# A Minibinder for a Sphingomonas Thermonuclease Family Protein

The starting design was an 82-residue helical minibinder set against a thermonuclease family protein from Sphingomonas.

Target sequence: MLLGTVLHARCPAGEPIYGCRAVDGDTLRCGQERVRLLGIDAPEMPGHCRRGRRCVQGDPFISKARLEASLDRQMSIVRVGQDRYGRTLATVVGRHGDLSCWQLVGGVATYRPSWDNGSRVARVCKNLR

Starting binder sequence: MEKLSKKQKEELQEMIDTWKEIKEFAKKYGLELGYDPDDYIEDLEKVLNGKIPSDYIGEGAYEQFKRFRKKFYKFKKKIEKQ

Predicted complex (target, then binder):
Amino acid sequence: MLLGTVLHARCPAGEPIYGCRAVDGDTLRCGQERVRLLGIDAPEMPGHCRRGRRCVQGDPFISKARLEASLDRQMSIVRVGQDRYGRTLATVVGRHGDLSCWQLVGGVATYRPSWDNGSRVARVCKNLR
Amino acid sequence: MEKLSKKQKEELQEMIDTWKEIKEFAKKYGLELGYDPDDYIEDLEKVLNGKIPSDYIGEGAYEQFKRFRKKFYKFKKKIEKQ
């Protein structure tokens, strides 16, 4: 009873999420929810990259296809916030483990520590030097 | 949307129209795309209609898109000559 349900959140396991598709190499669409994966920056699909920003080099279609290959019908999501575009900021676990890590291991995304919300991806992904 | 210039609105509309054209082209010729154009159309329309901030789509995005559009029309021309 002390510390309420907020403090009972042990939060190692995520919530179930269904019906997701990759939009690009770091973003999912799950019904009406857009999910932005923590800690990574993938090449942007045509028309979404600002000129002069440090857009990730690489083929966005390859990055997207790799993310798509990691999806299951049911996955596990830990939501940590929402950005100013209305996207859910989260980690997601799919067929091959953490999706951010999957993209990093495949070399189709760049790690961004300041986007990792307290090193959530780094804790589960050994290749984040 | 607020703060969008006339030029920016025209660029957004051109990108939307191009994605719609790609969708219809794929349907007409039975081509399987590795993506769903509706995902990108939806985002662009939200920006155009002021439902999300316009900096979601950056200035360089249109230049990147034009290179992609050129490749699409080259491919389309080849297919339609058959």

Acidic residues in and just before the binder's second helix faced the target's strand arginines R21, R29 and R34. The binder's next loop reached the target's R50, R84, Y85 and R87, while its third helix lay along the target loop containing P46, G47 and H48. The binder's G34 and Y35 met a target helix bearing F61 and K64.

All structures and outcomes described here were computed, not measured. Every mutation was in the binder, and each variant was compared with its parent, the best design up to that point.

## 1. E59P

The binder's loop residue E59 only grazed the target's R51. The E59P change was predicted to be neutral for binding, and the parent was kept. Proline rested against the target's G52, and the binder's W19, Y40 and L44 gained contacts with the target's P46 or H48. The glutamate was apparently dispensable, though the added packing brought no clear benefit.

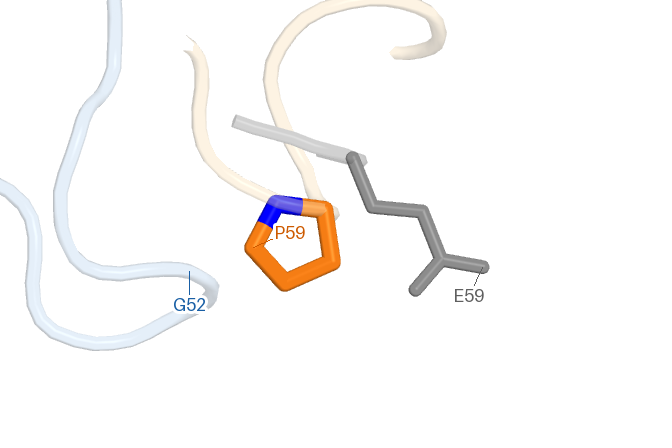
E59P beside the target's G52, with the old side chain gray, the new one orange and target residues blue. In every panel, a dashed line is a polar contact in that particular model; the text goes by what most predictions agree on, which may be fewer bonds.

## 2. D39L, E42K, I57L and Q64Y

The binder's D39 formed salt bridges with the target's R21 and R29, and E42 with the target's R29 and R34. The binder's I57 lay against the target's H48, while Q64 touched the target's P46 and hydrogen-bonded to the backbone of its G47.

The predicted affinity conferred by these mutations trailed far behind the parent's, and no reliable bound arrangement emerged. Removing one acid and turning another into a base, directly opposite arginines, was a likely cause, although no mutation was tested separately.

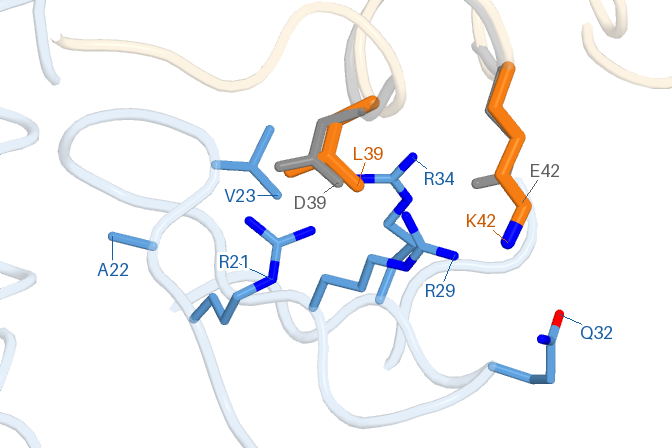
D39L and E42K laid onto the parent's pose, near the target's R21, V23, R29 and R34.

## 3. Y40N

In the binder's second helix, Y40 covered the target's V23 and M45 and hydrogen-bonded to the V23 backbone. Grafting Y40N onto the parent loosened its predicted grip and left its placement uncertain. Asparagine is much shorter than tyrosine, and in this parent nothing seemed to make up for the lost ring.

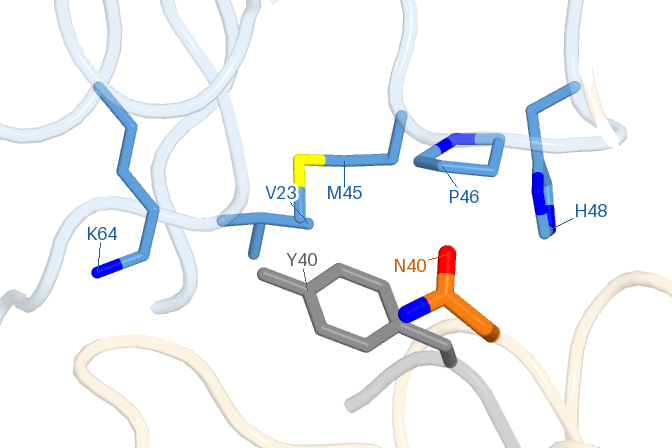
Y40N with the target's V23, M45, P46, H48 and K64.

## 4. D36I

The binder's D36, in the loop before the second helix, formed a salt bridge with the target's R21. The D36I change was predicted to hurt binding, and the variant could not be placed with confidence. Isoleucine cannot pair with arginine, so this single mutation suggested that the charge pair mattered.

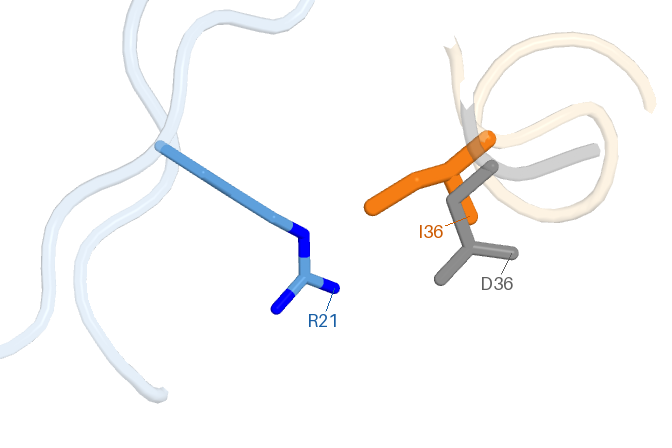
D36I beside the target's R21.

## 5. Y35F, L44Y, Y56F and E59P

The binder's Y35 rested on the target's F61 and K64, and Y56 on the target's Y85 and R87. The binder's L44 had no lasting target contact, and E59 brushed the target's R51. The predicted affinity conferred by these mutations exceeded the parent's, and the variant became the new parent.

Both phenylalanines kept the tyrosines' packing, suggesting that those hydroxyls were unnecessary. The binder's new Y44 lay against the target's G47 and H48 and hydrogen-bonded to the backbone of its P46 and G47. The binder's P59 made a backbone hydrogen bond with the target's G52, and its D43 gained a bond to the target's H48. Tyrosine's reach and polar tip made L44Y a plausible contributor, but its effect was not isolated.

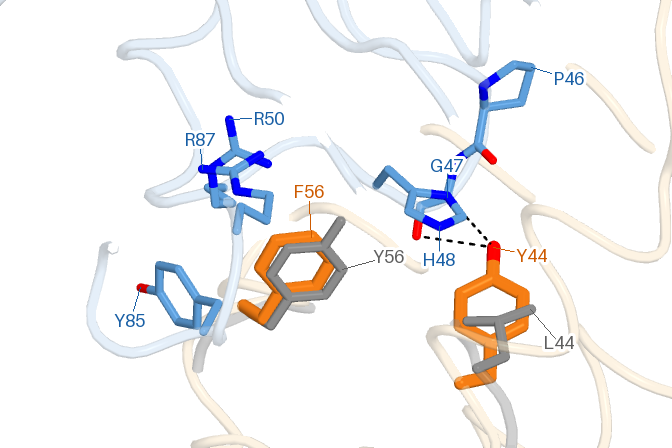
Y56F and L44Y with the target's P46, G47, H48, R50, Y85 and R87.

## 6. E42Q, P53D and D55N

The binder's E42 paired with the target's R29 and R34, and P53 lay against the target's R84 and Y85. The binder's D55 made a salt bridge with that arginine and a hydrogen bond with that tyrosine.

Grafting these mutations onto the parent greatly loosened its predicted grip, leaving no dependable pose. Amides resemble the acids in shape but lack their charge, and aspartate lacks proline's rigid ring. Any of these losses could have been responsible.

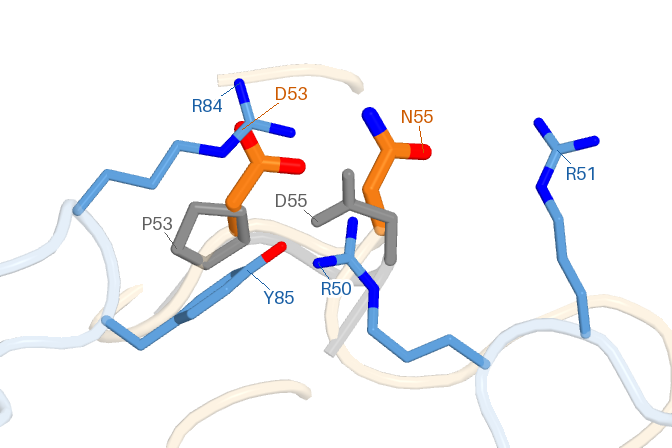
D55N and P53D near the target's R50, R51, R84 and Y85.

## 7. E42R, D43M, P59G and Q64M

The binder's E42 and D43 both paired with the target's R34; E42 also reached the target's R29, and D43 its H48. The binder's P59 bonded through its backbone to the target's G52, and Q64 to the backbone of the target's G47 and C49.

Together, the changes were predicted to hurt binding severely, and no convincing complex formed. Putting arginine opposite arginines while removing a neighboring acid probably turned attraction into repulsion. A more flexible loop and the loss of glutamine's amide may have added to the cost.

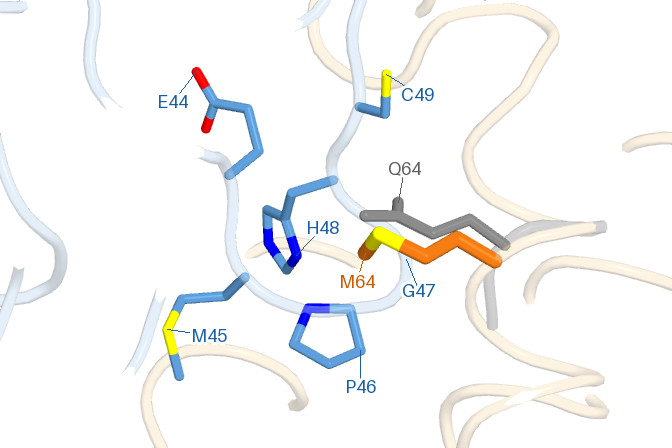
Q64M laid onto the parent's pose, beside the target loop from E44 to C49.

## 8. Q64S

From the binder's third helix, Q64 hydrogen-bonded to the backbone of the target's G47 and C49. The predicted affinity conferred by Q64S roughly equaled the parent's, so the parent stayed. Serine kept the bond to the target's G47 but not to C49. A small polar side chain seemed sufficient here.

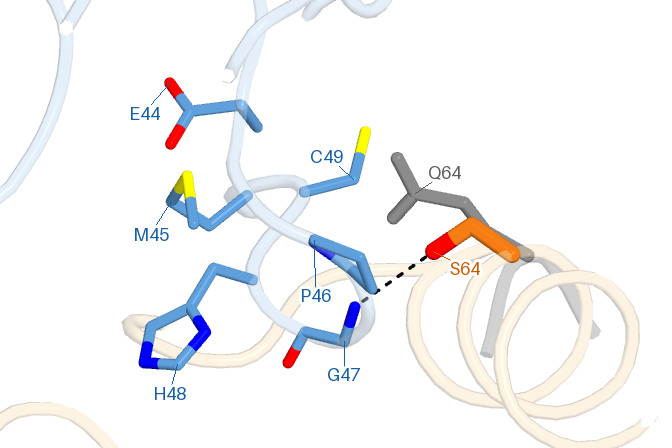
Q64S beside the target loop from E44 to C49.

## 9. Y40N, Y62F and Q64S

The binder's Y40 lay on the target's V23, M45 and H48 and bonded to the V23 backbone. The binder's Y62 had no persistent target contact, and Q64 bonded to the backbone of the target's G47 and C49. Grafting these mutations onto the parent improved its predicted grip, and all were carried forward.

The binder's N40 hydrogen-bonded to the target's H48 and P46 backbone, S64 held the target's G47, and F62 still made no regular contact. The binder's I57 gained a backbone bond to the target's C49, and F35 reached the target's M45, although Y44 lost its bond to the target's P46.

Y40N had been unfavorable in the starting design, so its effect probably depended on its neighbors. The binder's F35 may now have covered some of the surface that tyrosine vacated, but no single mutation could be credited.

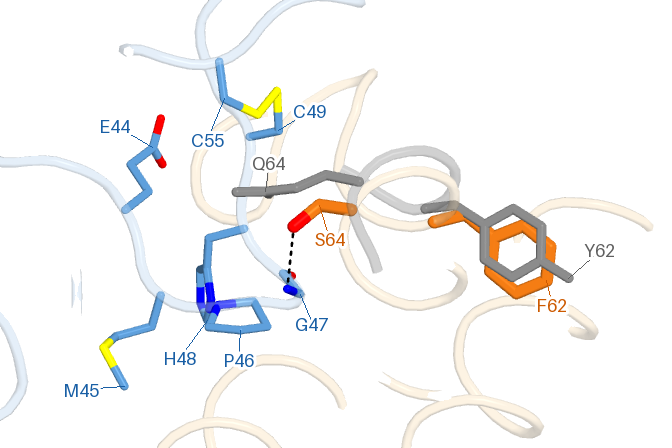
Q64S and Y62F with the target's E44 to C49 and C55.

## 10. I52L

The binder's loop residue I52 made only glancing contact with the target's Y85. The I52L change was predicted to hurt binding badly. Leucine packed against that tyrosine, but the binder's D39 and E42 lost bonds to the target's R34, and its G60 lost a backbone bond to the target's G52. Moving the side chain's branch point may have shifted the loop, trading distant polar contacts for local packing.

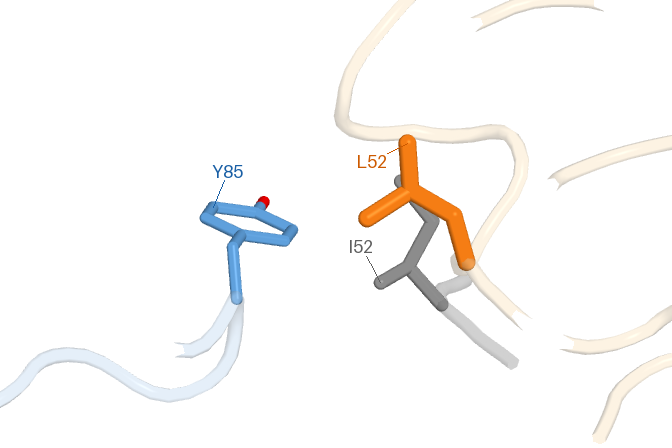
I52L beside the target's Y85.

## 11. W19F, G60L and S64K

The binder's W19, in the first helix, touched the target's P46. The binder's G60 made backbone bonds with the target's C49 and G52, and S64 bonded to the target's G47.

The predicted affinity conferred by these mutations fell far short of the parent's, with no trustworthy pose. Glycine lets backbones approach closely, so leucine may have obstructed that pairing. The smaller ring and the lysine, added near an arginine-rich surface, were also possible causes.

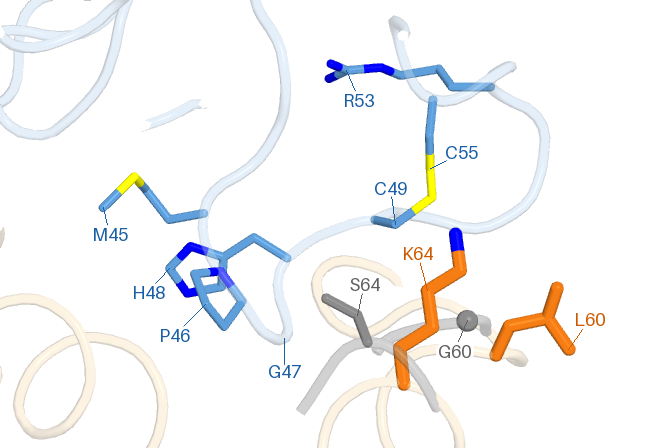
S64K and G60L with the target's M45 to C49, R53 and C55.

## 12. G58L, A61V and S64Q

The binder's G58 skimmed the target's C49 and R50, A61 sat against the target's H48, and S64 bonded to the target's G47. Grafting these mutations onto the parent sharply loosened its predicted grip.

The binder's L58 found no stable partner, V61 touched the target's G47, and Q64 touched the target's C49. The binder's I57 lost both its packing on the target's H48 and its backbone bond to C49. Glutamine had served at position 64 earlier, so added bulk at 58 or 61 seemed the likelier cause.

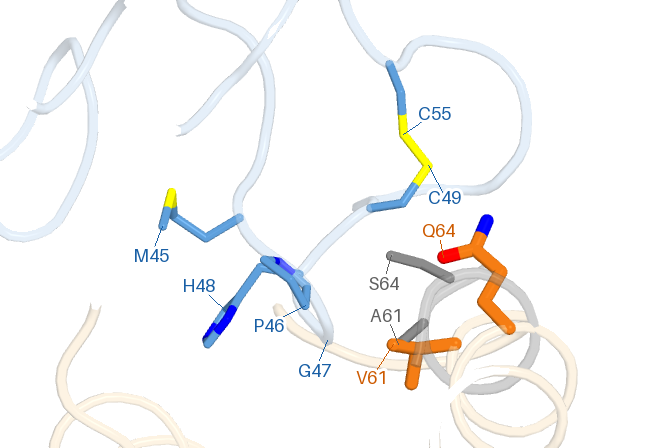
A61V and S64Q with the target's M45 to C49 and C55.

## 13. P53N

The binder's P53 rested on the target's Y85. The P53N change was predicted to hurt binding greatly, and the binder's position became uncertain. Proline both restrains a loop and packs well against aromatic rings, and asparagine probably supplied neither function.

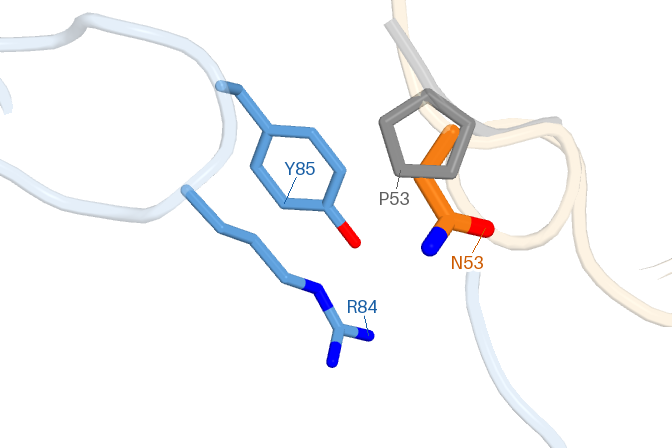
P53N near the target's R84 and Y85.

## 14. D43N, P59E and A61K

The binder's D43 paired with the target's R34 and bonded to its H48. The binder's P59 lay on the target's R50 and G52, and A61 on the target's H48.

The predicted affinity conferred by these mutations was far below the parent's, and no credible arrangement resulted. Glutamate and proline had been interchangeable at position 59 in the starting design. Suspicion therefore fell mainly on the neutralized acid and the long lysine in alanine's place.

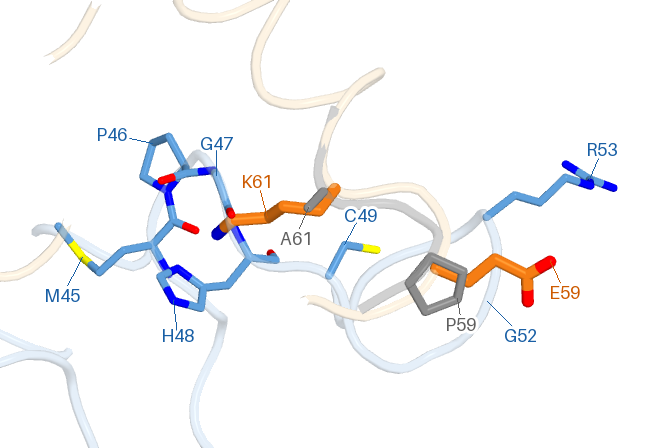
A61K and P59E laid onto the parent's pose, near the target's M45 to C49, G52 and R53.

## 15. N40G, D43L, F56Y and I57V

The binder's N40 and D43 both bonded to the target's H48; N40 also held the target's P46 backbone, and D43 its R34. The binder's F56 lay among the target's R50, Y85 and R87, while I57 touched the target's H48 and bonded to its C49.

Grafting these mutations onto the parent loosened its predicted grip drastically and left the pose unresolved. Tyrosine had been tolerated at position 56 before, so stripping the polar groups from 40 and 43 was a more plausible explanation, though not a proven one.

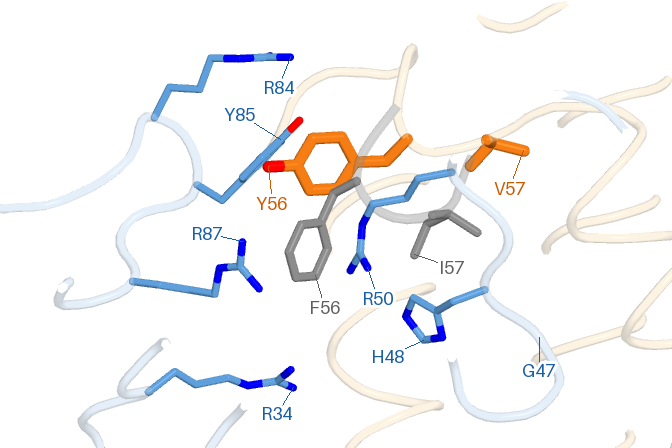
F56Y and I57V laid onto the parent's pose, with the target's H48, R50, Y85 and R87.

## 16. F75L

The binder's F75, in the third helix, had no sustained contact with the target. The F75L change was predicted to help binding, and this variant became the parent. Leucine made no steady contact either. The binder's N40 gained packing on the target's H48, while its G60 lost a bond to the target's G52. These shifts did not explain the gain, which may have arisen from packing within the binder.

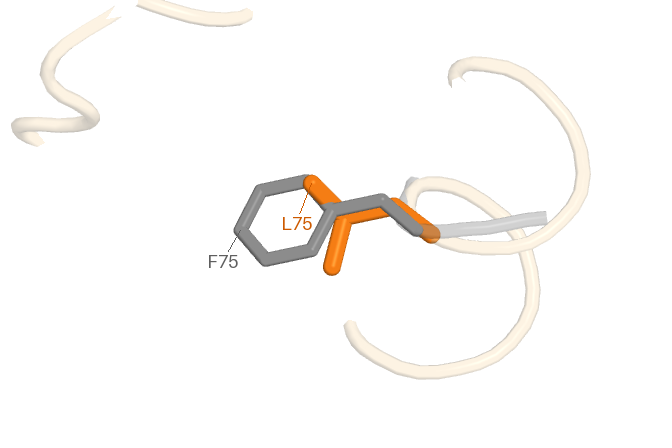
F75L, with no target residue close enough to be drawn.

## 17. L33G, D39E, F56E and G60L

The binder's L33 grazed the target's F61, and D39 paired with the target's R21 and R29. The binder's F56 lay among the target's R50, Y85 and R87, and G60 bonded to the target's C49 backbone.

The predicted affinity conferred by these mutations trailed the parent's by a wide margin, and no pose could be trusted. Glutamate at 56 offered charge to nearby arginines but gave up an aromatic face, and leucine at 60 may again have crowded the backbone pairing. The individual effects could not be separated.

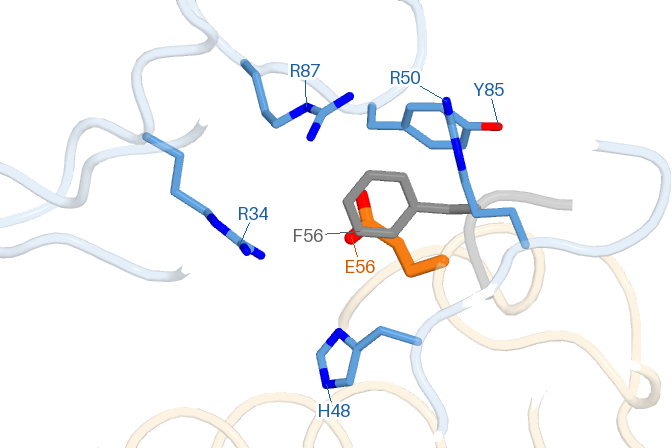
F56E with the target's R34, H48, R50, Y85 and R87.

## 18. I57W

The binder's I57 made a backbone hydrogen bond with the target's C49. Grafting I57W onto the parent greatly loosened its predicted grip. Tryptophan only brushed the target's G47, C49 and R51, and the C49 bond passed to the binder's G58. The binder's F56 lost its bond to the target's R50 and its packing on R87. The large ring appeared to displace the loop without finding a pocket.

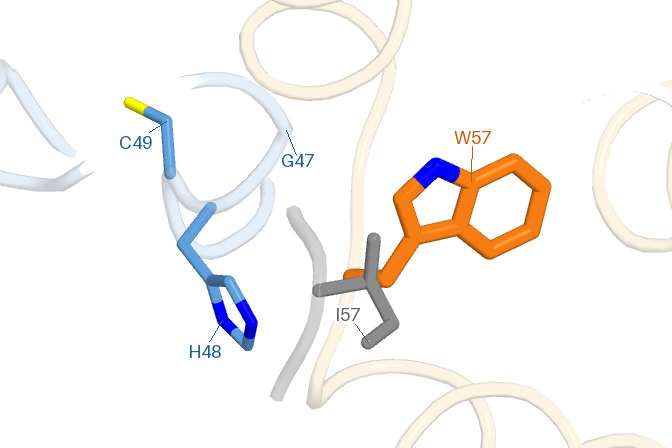
I57W beside the target's G47, H48 and C49.

## What the Target Wanted from a Binder

The best design was variant 16, carrying Y35F, Y40N, L44Y, Y56F, E59P, Y62F, Q64S and F75L. Its modelled interface was confident, and it was predicted to bind far better than the starting design.

Final binder sequence: MEKLSKKQKEELQEMIDTWKEIKEFAKKYGLELGFDPDDNIEDYEKVLNGKIPSDFIGPGAFESFKRFRKKFYKLKKKIEKQ

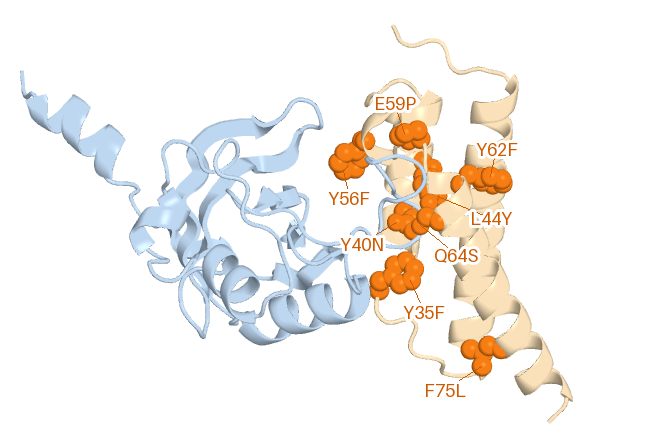
The final complex, with the target pale blue, the binder pale orange and side chains that differ from the start as orange spheres.

The predictions favored acids at binder positions 36, 39, 42 and 43, facing the target's R21, R29 and R34, and at 55, facing the target's R84. Every variant that removed one fared worse, although only D36 was tested alone.

Along the target's P46 to C49 loop, the predictions favored hydrogen-bonding side chains: the binder's N40, Y44 and S64, with asparagine accepted only alongside other mutations. The binder's W19 and F68 covered the target's P46, and its I57 and G60 paired with the target's C49 backbone. Aromatic rings suited binder position 35, against the target's F61 and K64, and position 56, against the target's Y85 and R87. The binder's I52 and P53, beside that tyrosine, were sensitive to substitution.

The predictions argued against positive charge opposite the arginines, tryptophan at binder position 57 and, less certainly, added bulk at 58, 60 and 61. Overall they favored an acidic helix beside a compact loop that could lie close to the target's backbone.